Interviewer: What is the target?

Designer: It is a DUF427 domain-containing protein from Aminobacter, or possibly one domain of it.

Interviewer: The binder is a nanobody, and both chains are numbered sequentially, without an antibody numbering scheme.

The target sequence is: MYEPQRDPTTITPFIGTVTVSFSDAIIGSSKNAKLLSIPGKDPVYFLPFEDVYFDFLTRATVADHEHLGIATYWSVNAVGEAADNFMWSYEAPEQSDAILERHAAFNPRKARIEATPADDQLRAHDIAE

The starting nanobody is: QVQLQESGGGLVQAGGSLRLSCAASGQTFSTNSMGWFRQAPGKEREFVALINLRKGRTYYADSVQGRFTISRDNAETTVYLQMNSLKPEDTAVYYCAAYVLDPDYPGLSDIYWGQGTQVTVSS

Where is the site?

Designer: It covers the target's strand from Ala60 to Asp64, the following loop, and nearby residues including Lys41, Asp42, Tyr73, Trp88 and Arg109. All structures and binding outcomes here come from computation, not measurement.

Interviewer: What happens with leucine in place of the nanobody's Asn32, threonine in place of Arg54 and valine in place of Pro106?

Designer: Predicted binding is reduced, and no reliable pose emerges. In the baseline, our best design so far, Asn32 in CDR1 hydrogen-bonds to the backbone of target Asp64, Arg54 in CDR2 forms a salt bridge with target Glu66, and Pro106 in CDR3 rests against target Ile38, Lys41 and Val44. The new side chains cannot supply that hydrogen bond, charge or rigid ring, and any of these losses could matter.

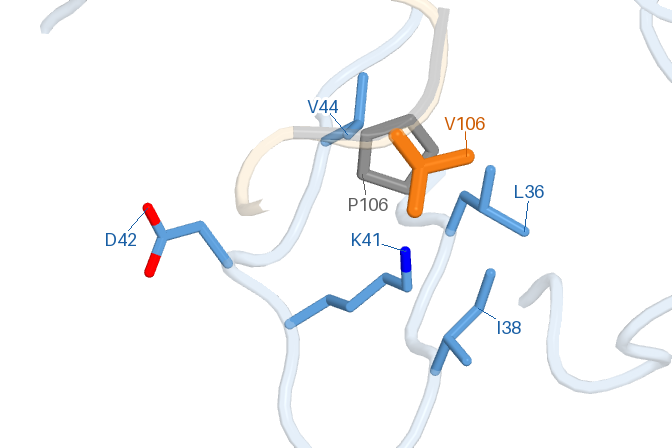
Valine in place of Pro106 near target Ile38, Lys41 and Val44, with the old side chain gray, the new one orange and target residues blue. Each close-up shows one of several predicted models, with close polar atoms joined by dashes; the text counts only contacts that most of the models share.

Interviewer: How about histidine in place of Arg54, threonine in place of Leu101 and serine in place of Tyr105?

Designer: That design ranks far worse, with no dependable placement. Leu101 has no stable contact to lose, but histidine is a poor stand-in for arginine's charge. Serine also removes a CDR3 ring that lies against target Asp42, Val44, Trp88 and Pro108, plausibly the largest loss.

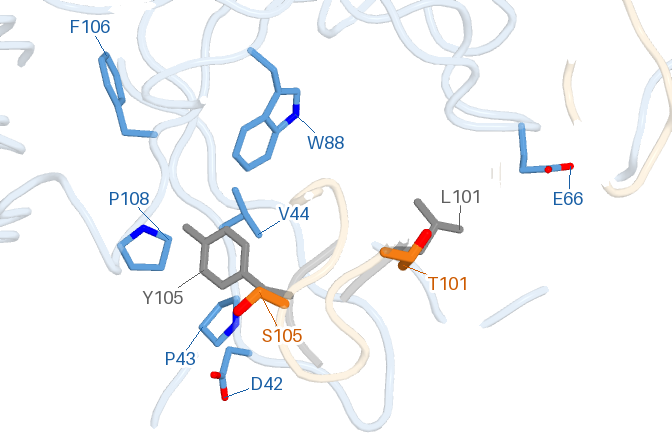
Serine in place of Tyr105 and threonine in place of Leu101, with target Val44, Glu66, Trp88 and Pro108.

Interviewer: And glutamate in place of Asp102, arginine in place of Tyr105 and glutamine in place of Ser109?

Designer: These are expected to hurt badly, and the pose is uncertain. In the baseline, Asp102 pairs with target Arg109, and Ser109 hydrogen-bonds to target Tyr73 and Asn85. Longer side chains might disturb those bonds, but I suspect the arginine, which brings charge to a largely nonpolar patch.

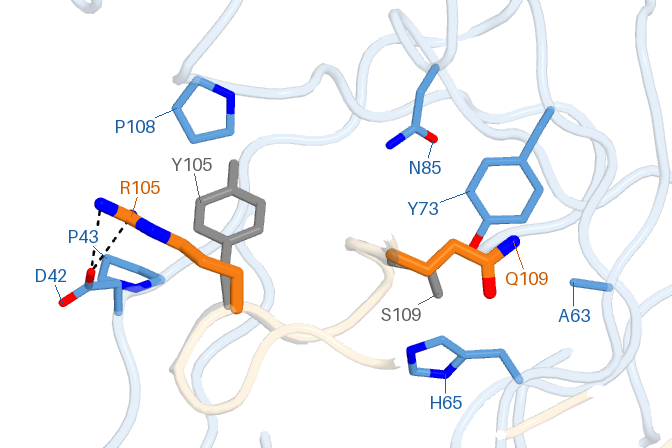
Arginine in place of Tyr105 and glutamine in place of Ser109, with target Asp42, Tyr73, Asn85 and Pro108.

Interviewer: What about alanine in place of Tyr99 and serine in place of Leu108?

Designer: It is expected to be a much weaker binder, without a convincing pose. Tyr99 normally touches and hydrogen-bonds to target Thr61, while Leu108 lies against target Trp88 and Asn107. Shrinking both probably leaves too little CDR3 surface against the target.

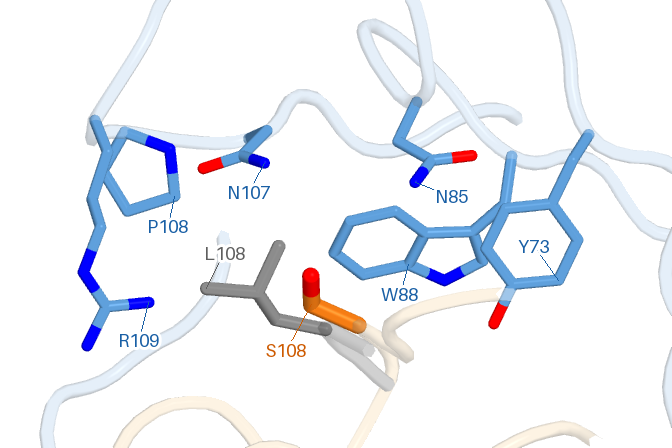
Serine in place of Leu108, near target Tyr73, Trp88 and Asn107.

Interviewer: Suppose we put valine in place of Tyr59 and lysine in place of Ser109?

Designer: Predicted binding is essentially unchanged, so the baseline stays. Lysine keeps the bonds to target Tyr73 and Asn85 and adds a salt bridge to target Asp64. However, valine gives up CDR2's contact with target Ile70, and the nanobody's Asn32 loses its hydrogen bond. Gains and losses may cancel.

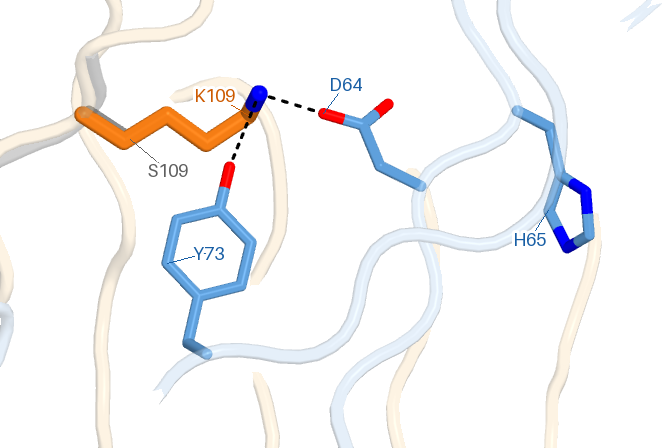
Lysine in place of Ser109, near target Asp64, His65 and Tyr73.

Interviewer: What comes of lysine in place of Arg54, tryptophan in place of Tyr59 and valine in place of Tyr99?

Designer: It ranks about the same and is not kept. The salt bridge to target Glu66 disappears, and valine touches target Ala63 instead of Thr61. Tryptophan covers target Asp64 as well as Ile70, perhaps compensating. Neither Arg54 nor Tyr99 appears indispensable.

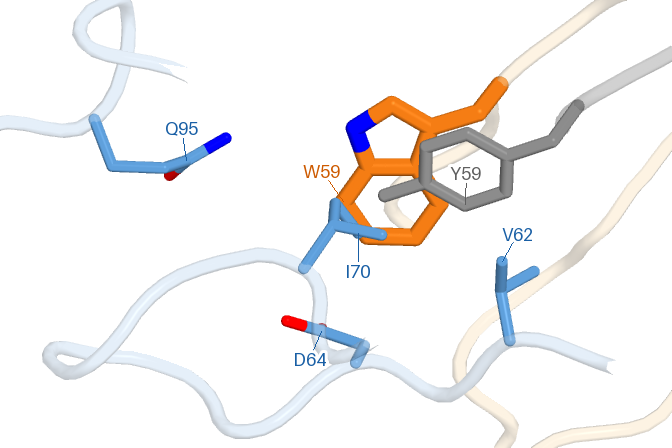
Tryptophan in place of Tyr59, near target Val62, Asp64 and Ile70.

Interviewer: How does it fare with glutamate in place of Leu101 and serine in place of Ile111?

Designer: Predicted binding is improved, and this becomes the baseline. Glutamate settles against target His65, where leucine had no lasting contact, while serine drops isoleucine's contact with target Asn85. The nanobody's Ser33, Leu50 and Arg54 also gain contacts. The whole interface may sit more snugly, though neither substitution can take the credit alone.

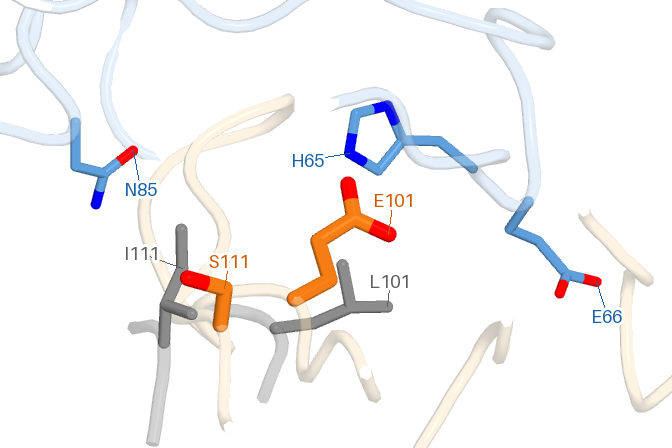
Glutamate in place of Leu101 and serine in place of Ile111, with target His65, Glu66 and Asn85.

Interviewer: From there, what about tryptophan in place of Tyr99, lysine in place of Asp102 and tryptophan in place of Gly107?

Designer: Predicted binding falls sharply, and no clear pose remains. Tyr99 had been lying along target Thr61 to Ala63, where tryptophan may not fit. Lysine sets a positive charge opposite target Arg109, where aspartate made a salt bridge. Gly107 hydrogen-bonds through its backbone to target His65 and Tyr73, an approach that probably leaves little room for a large ring.

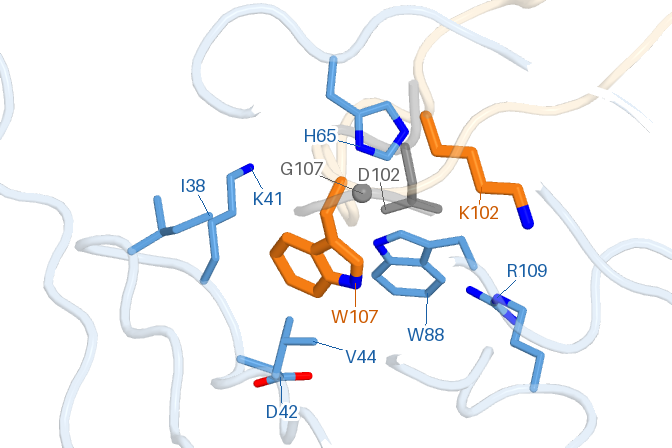
Tryptophan in place of Gly107 and lysine in place of Asp102, with target His65, Trp88 and Arg109.

Interviewer: And valine in place of Leu50, tyrosine in place of Asn52 and tyrosine in place of Pro103?

Designer: The design ranks much worse and cannot be placed reliably. In CDR2, Leu50 covers target Val62 to Asp64 and Ile70, and Asn52 hydrogen-bonds to that aspartate. Valine may fall short while tyrosine crowds the strand. Replacing Pro103 could also loosen the turn whose backbone bonds to target Lys41.

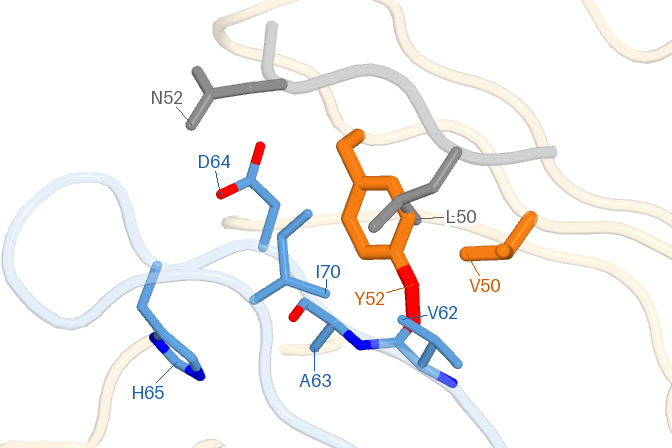
Tyrosine in place of Asn52 and valine in place of Leu50, with target Val62, Asp64 and Ile70.

Interviewer: What follows from leucine in place of Glu101, aspartate in place of Pro106 and threonine in place of Ser111?

Designer: Together they are expected to help, and all three carry forward. Aspartate trades proline's contacts with target Lys41 and Val44 for hydrogen bonds along the target loop from His65 to Leu68. A carboxylate suits exposed backbone NH groups, which may outweigh the nearby negative charge of target Glu66. Leucine touches target His65 and Glu66, and threonine adds a hydrogen bond to target Asn85.

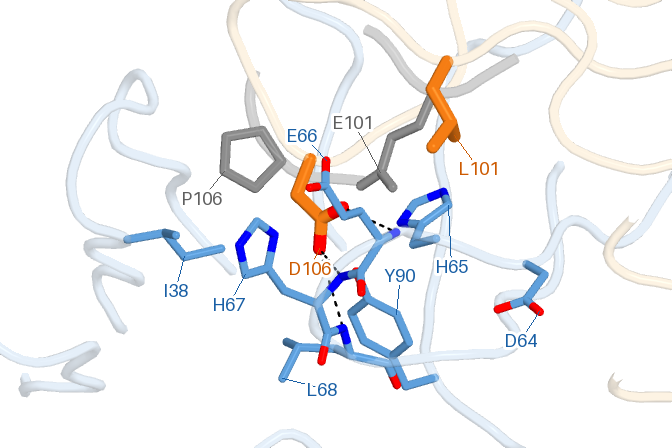
Aspartate in place of Pro106 and leucine in place of Glu101, with target His65, Glu66, His67 and Leu68.

Interviewer: What do asparagine in place of Ser30 and asparagine in place of Ser33 do?

Designer: They are expected to hurt. In CDR1, position 30 has no regular contact either way, while Asn33 hydrogen-bonds to the backbone of target Asp64, which serine only grazed. But the nanobody's Asp106 loses its bonds to target Glu66 and His67, so the local gain may cost a better fit elsewhere.

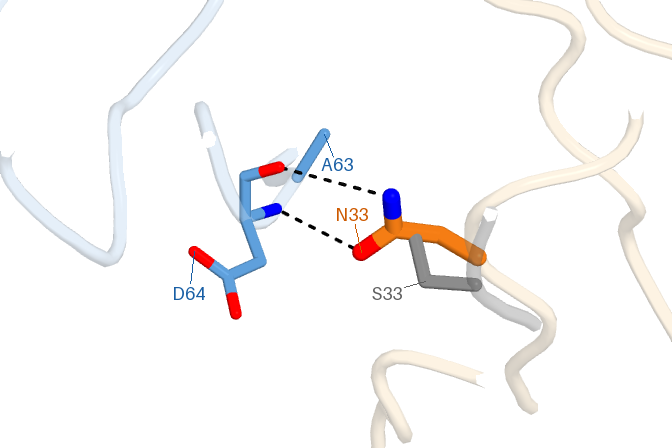
Asparagine in place of Ser33, beside target Ala63 and Asp64.

Interviewer: How about aspartate in place of Leu101 and proline in place of Asp106?

Designer: This ranks far below the baseline. Asp101 loses leucine's contacts with target His65 and Glu66. Proline returns to target Ile38, Lys41 and Val44, but cannot make aspartate's side-chain bonds. Both substitutions loosen the hold on the same target loop, a likely explanation.

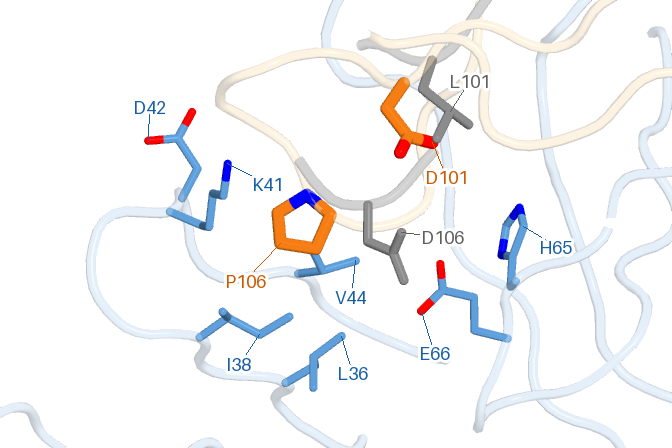
Proline in place of Asp106 and aspartate in place of Leu101, with target Ile38, Val44, His65 and Glu66.

Interviewer: And phenylalanine in place of Tyr105, proline in place of Asp106 and valine in place of Thr111?

Designer: Predicted binding is greatly reduced, with no trustworthy pose. Each substitution removes a hydrogen-bonding group: tyrosine's reached target Asn107, aspartate's the loop after target His65, and threonine's target Asn85. Proline is common to this drop and the previous one, which casts suspicion on it without isolating it.

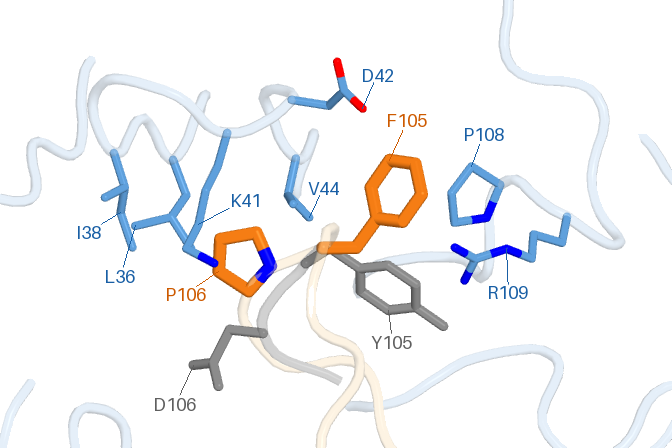
Proline in place of Asp106 and phenylalanine in place of Tyr105, with target Ile38, Val44, Pro108 and Arg109.

Interviewer: What about lysine in place of Arg57, glycine in place of Asp104 and phenylalanine in place of Tyr105?

Designer: This is expected to be a stronger binder, and it becomes the baseline. Glycine keeps the backbone hydrogen bond to target Asp42 while removing a negative charge beside it. Phenylalanine lies against target Trp88 and Asn107 to Arg109, so tyrosine's hydroxyl appears dispensable. Two salt bridges go, from position 57 to target Asp64 and from 104 to target Arg109. Less repulsion and broader packing may more than repay them.

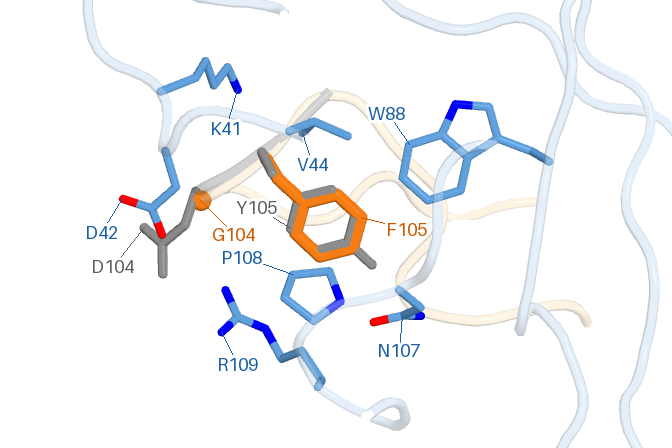
Phenylalanine in place of Tyr105 and glycine in place of Asp104, with target Asp42, Trp88, Pro108 and Arg109.

Interviewer: What happens with tyrosine in place of Phe105, valine in place of Leu108 and isoleucine in place of Thr111?

Designer: The design ranks far worse. Tyrosine regains its bond to target Asn107 but loses contact with target Arg109. Valine keeps only target Tyr73, where leucine also reached Ala63 and Asn85, and isoleucine cannot make threonine's hydrogen bond. The nanobody's Tyr99, Leu101 and Pro103 lose contacts too, suggesting that CDR3 sits less well overall.

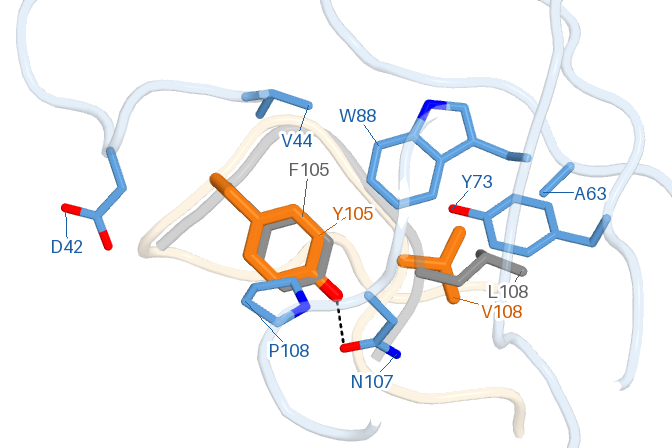
Tyrosine in place of Phe105 and valine in place of Leu108, with target Ala63, Tyr73, Trp88 and Asn107.

Interviewer: And asparagine in place of Ser33 with asparagine in place of Gly104?

Designer: Predicted binding is reduced. Asn104 merely keeps glycine's backbone bond to target Asp42. Asn33 bonds to the backbone of target Asp64, but neighboring Asn32 loses its own bond there, and Tyr99 loses its packing against target Val62. Both designs with Asn33 rank worse, though it never appears alone.

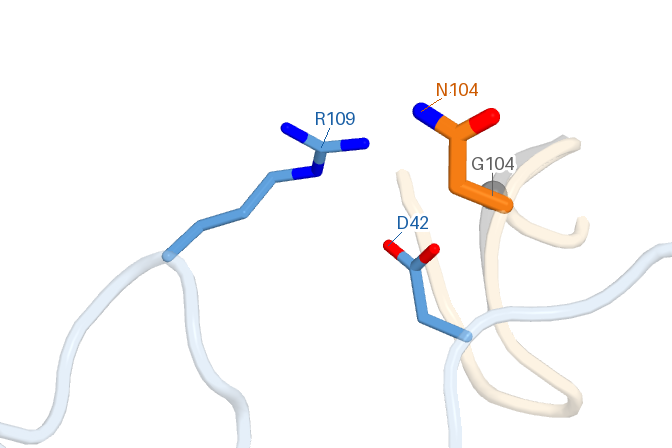
Asparagine in place of Gly104, near target Asp42 and Arg109.

Interviewer: Which design is best overall?

Designer: The one that adds Lys57, Gly104 and Phe105 to Asp106 and Thr111, with Leu101 restored. It ranks far better than the start, and its interface is predicted with confidence.

Its sequence is: QVQLQESGGGLVQAGGSLRLSCAASGQTFSTNSMGWFRQAPGKEREFVALINLRKGKTYYADSVQGRFTISRDNAETTVYLQMNSLKPEDTAVYYCAAYVLDPGFDGLSDTYWGQGTQVTVSS

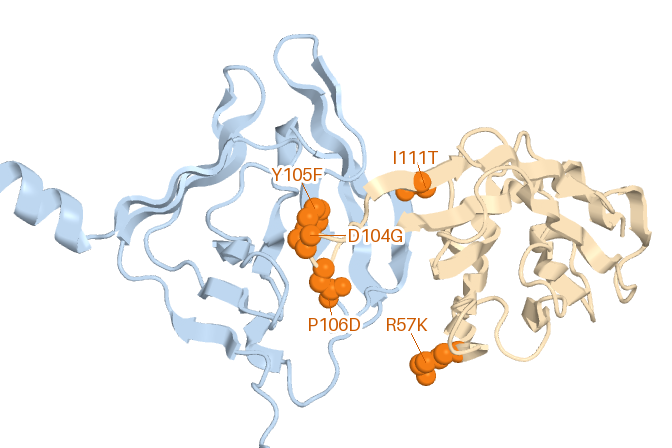
The whole final complex, with the target pale blue, the nanobody pale orange and side chains that differ from the start as orange spheres.

Interviewer: So what does this target want from a binder?

Designer: The predictions favor a closely fitted CDR3: an aromatic ring at 105 against target Trp88 and Pro108, aspartate at 106 for the backbone after target His65, and leucine at 108 beside target Tyr73. The best design also has aspartate at 102 facing target Arg109, glycines at 104 and 107, and threonine at 111 for target Asn85. Along the target's strand, the nanobody's Phe37, Phe47, Leu50 and Tyr99 supply packing, while Asn32, Asn52 and Tyr59 hydrogen-bond to target Asp64.

Since the substitutions come in groups, the cautions are inferences. The predictions favor avoiding small or charged residues at 105, shorter ones at 108, bulk at 52 or 107, positive charge at 102, asparagine at 33 and a return to proline at 106.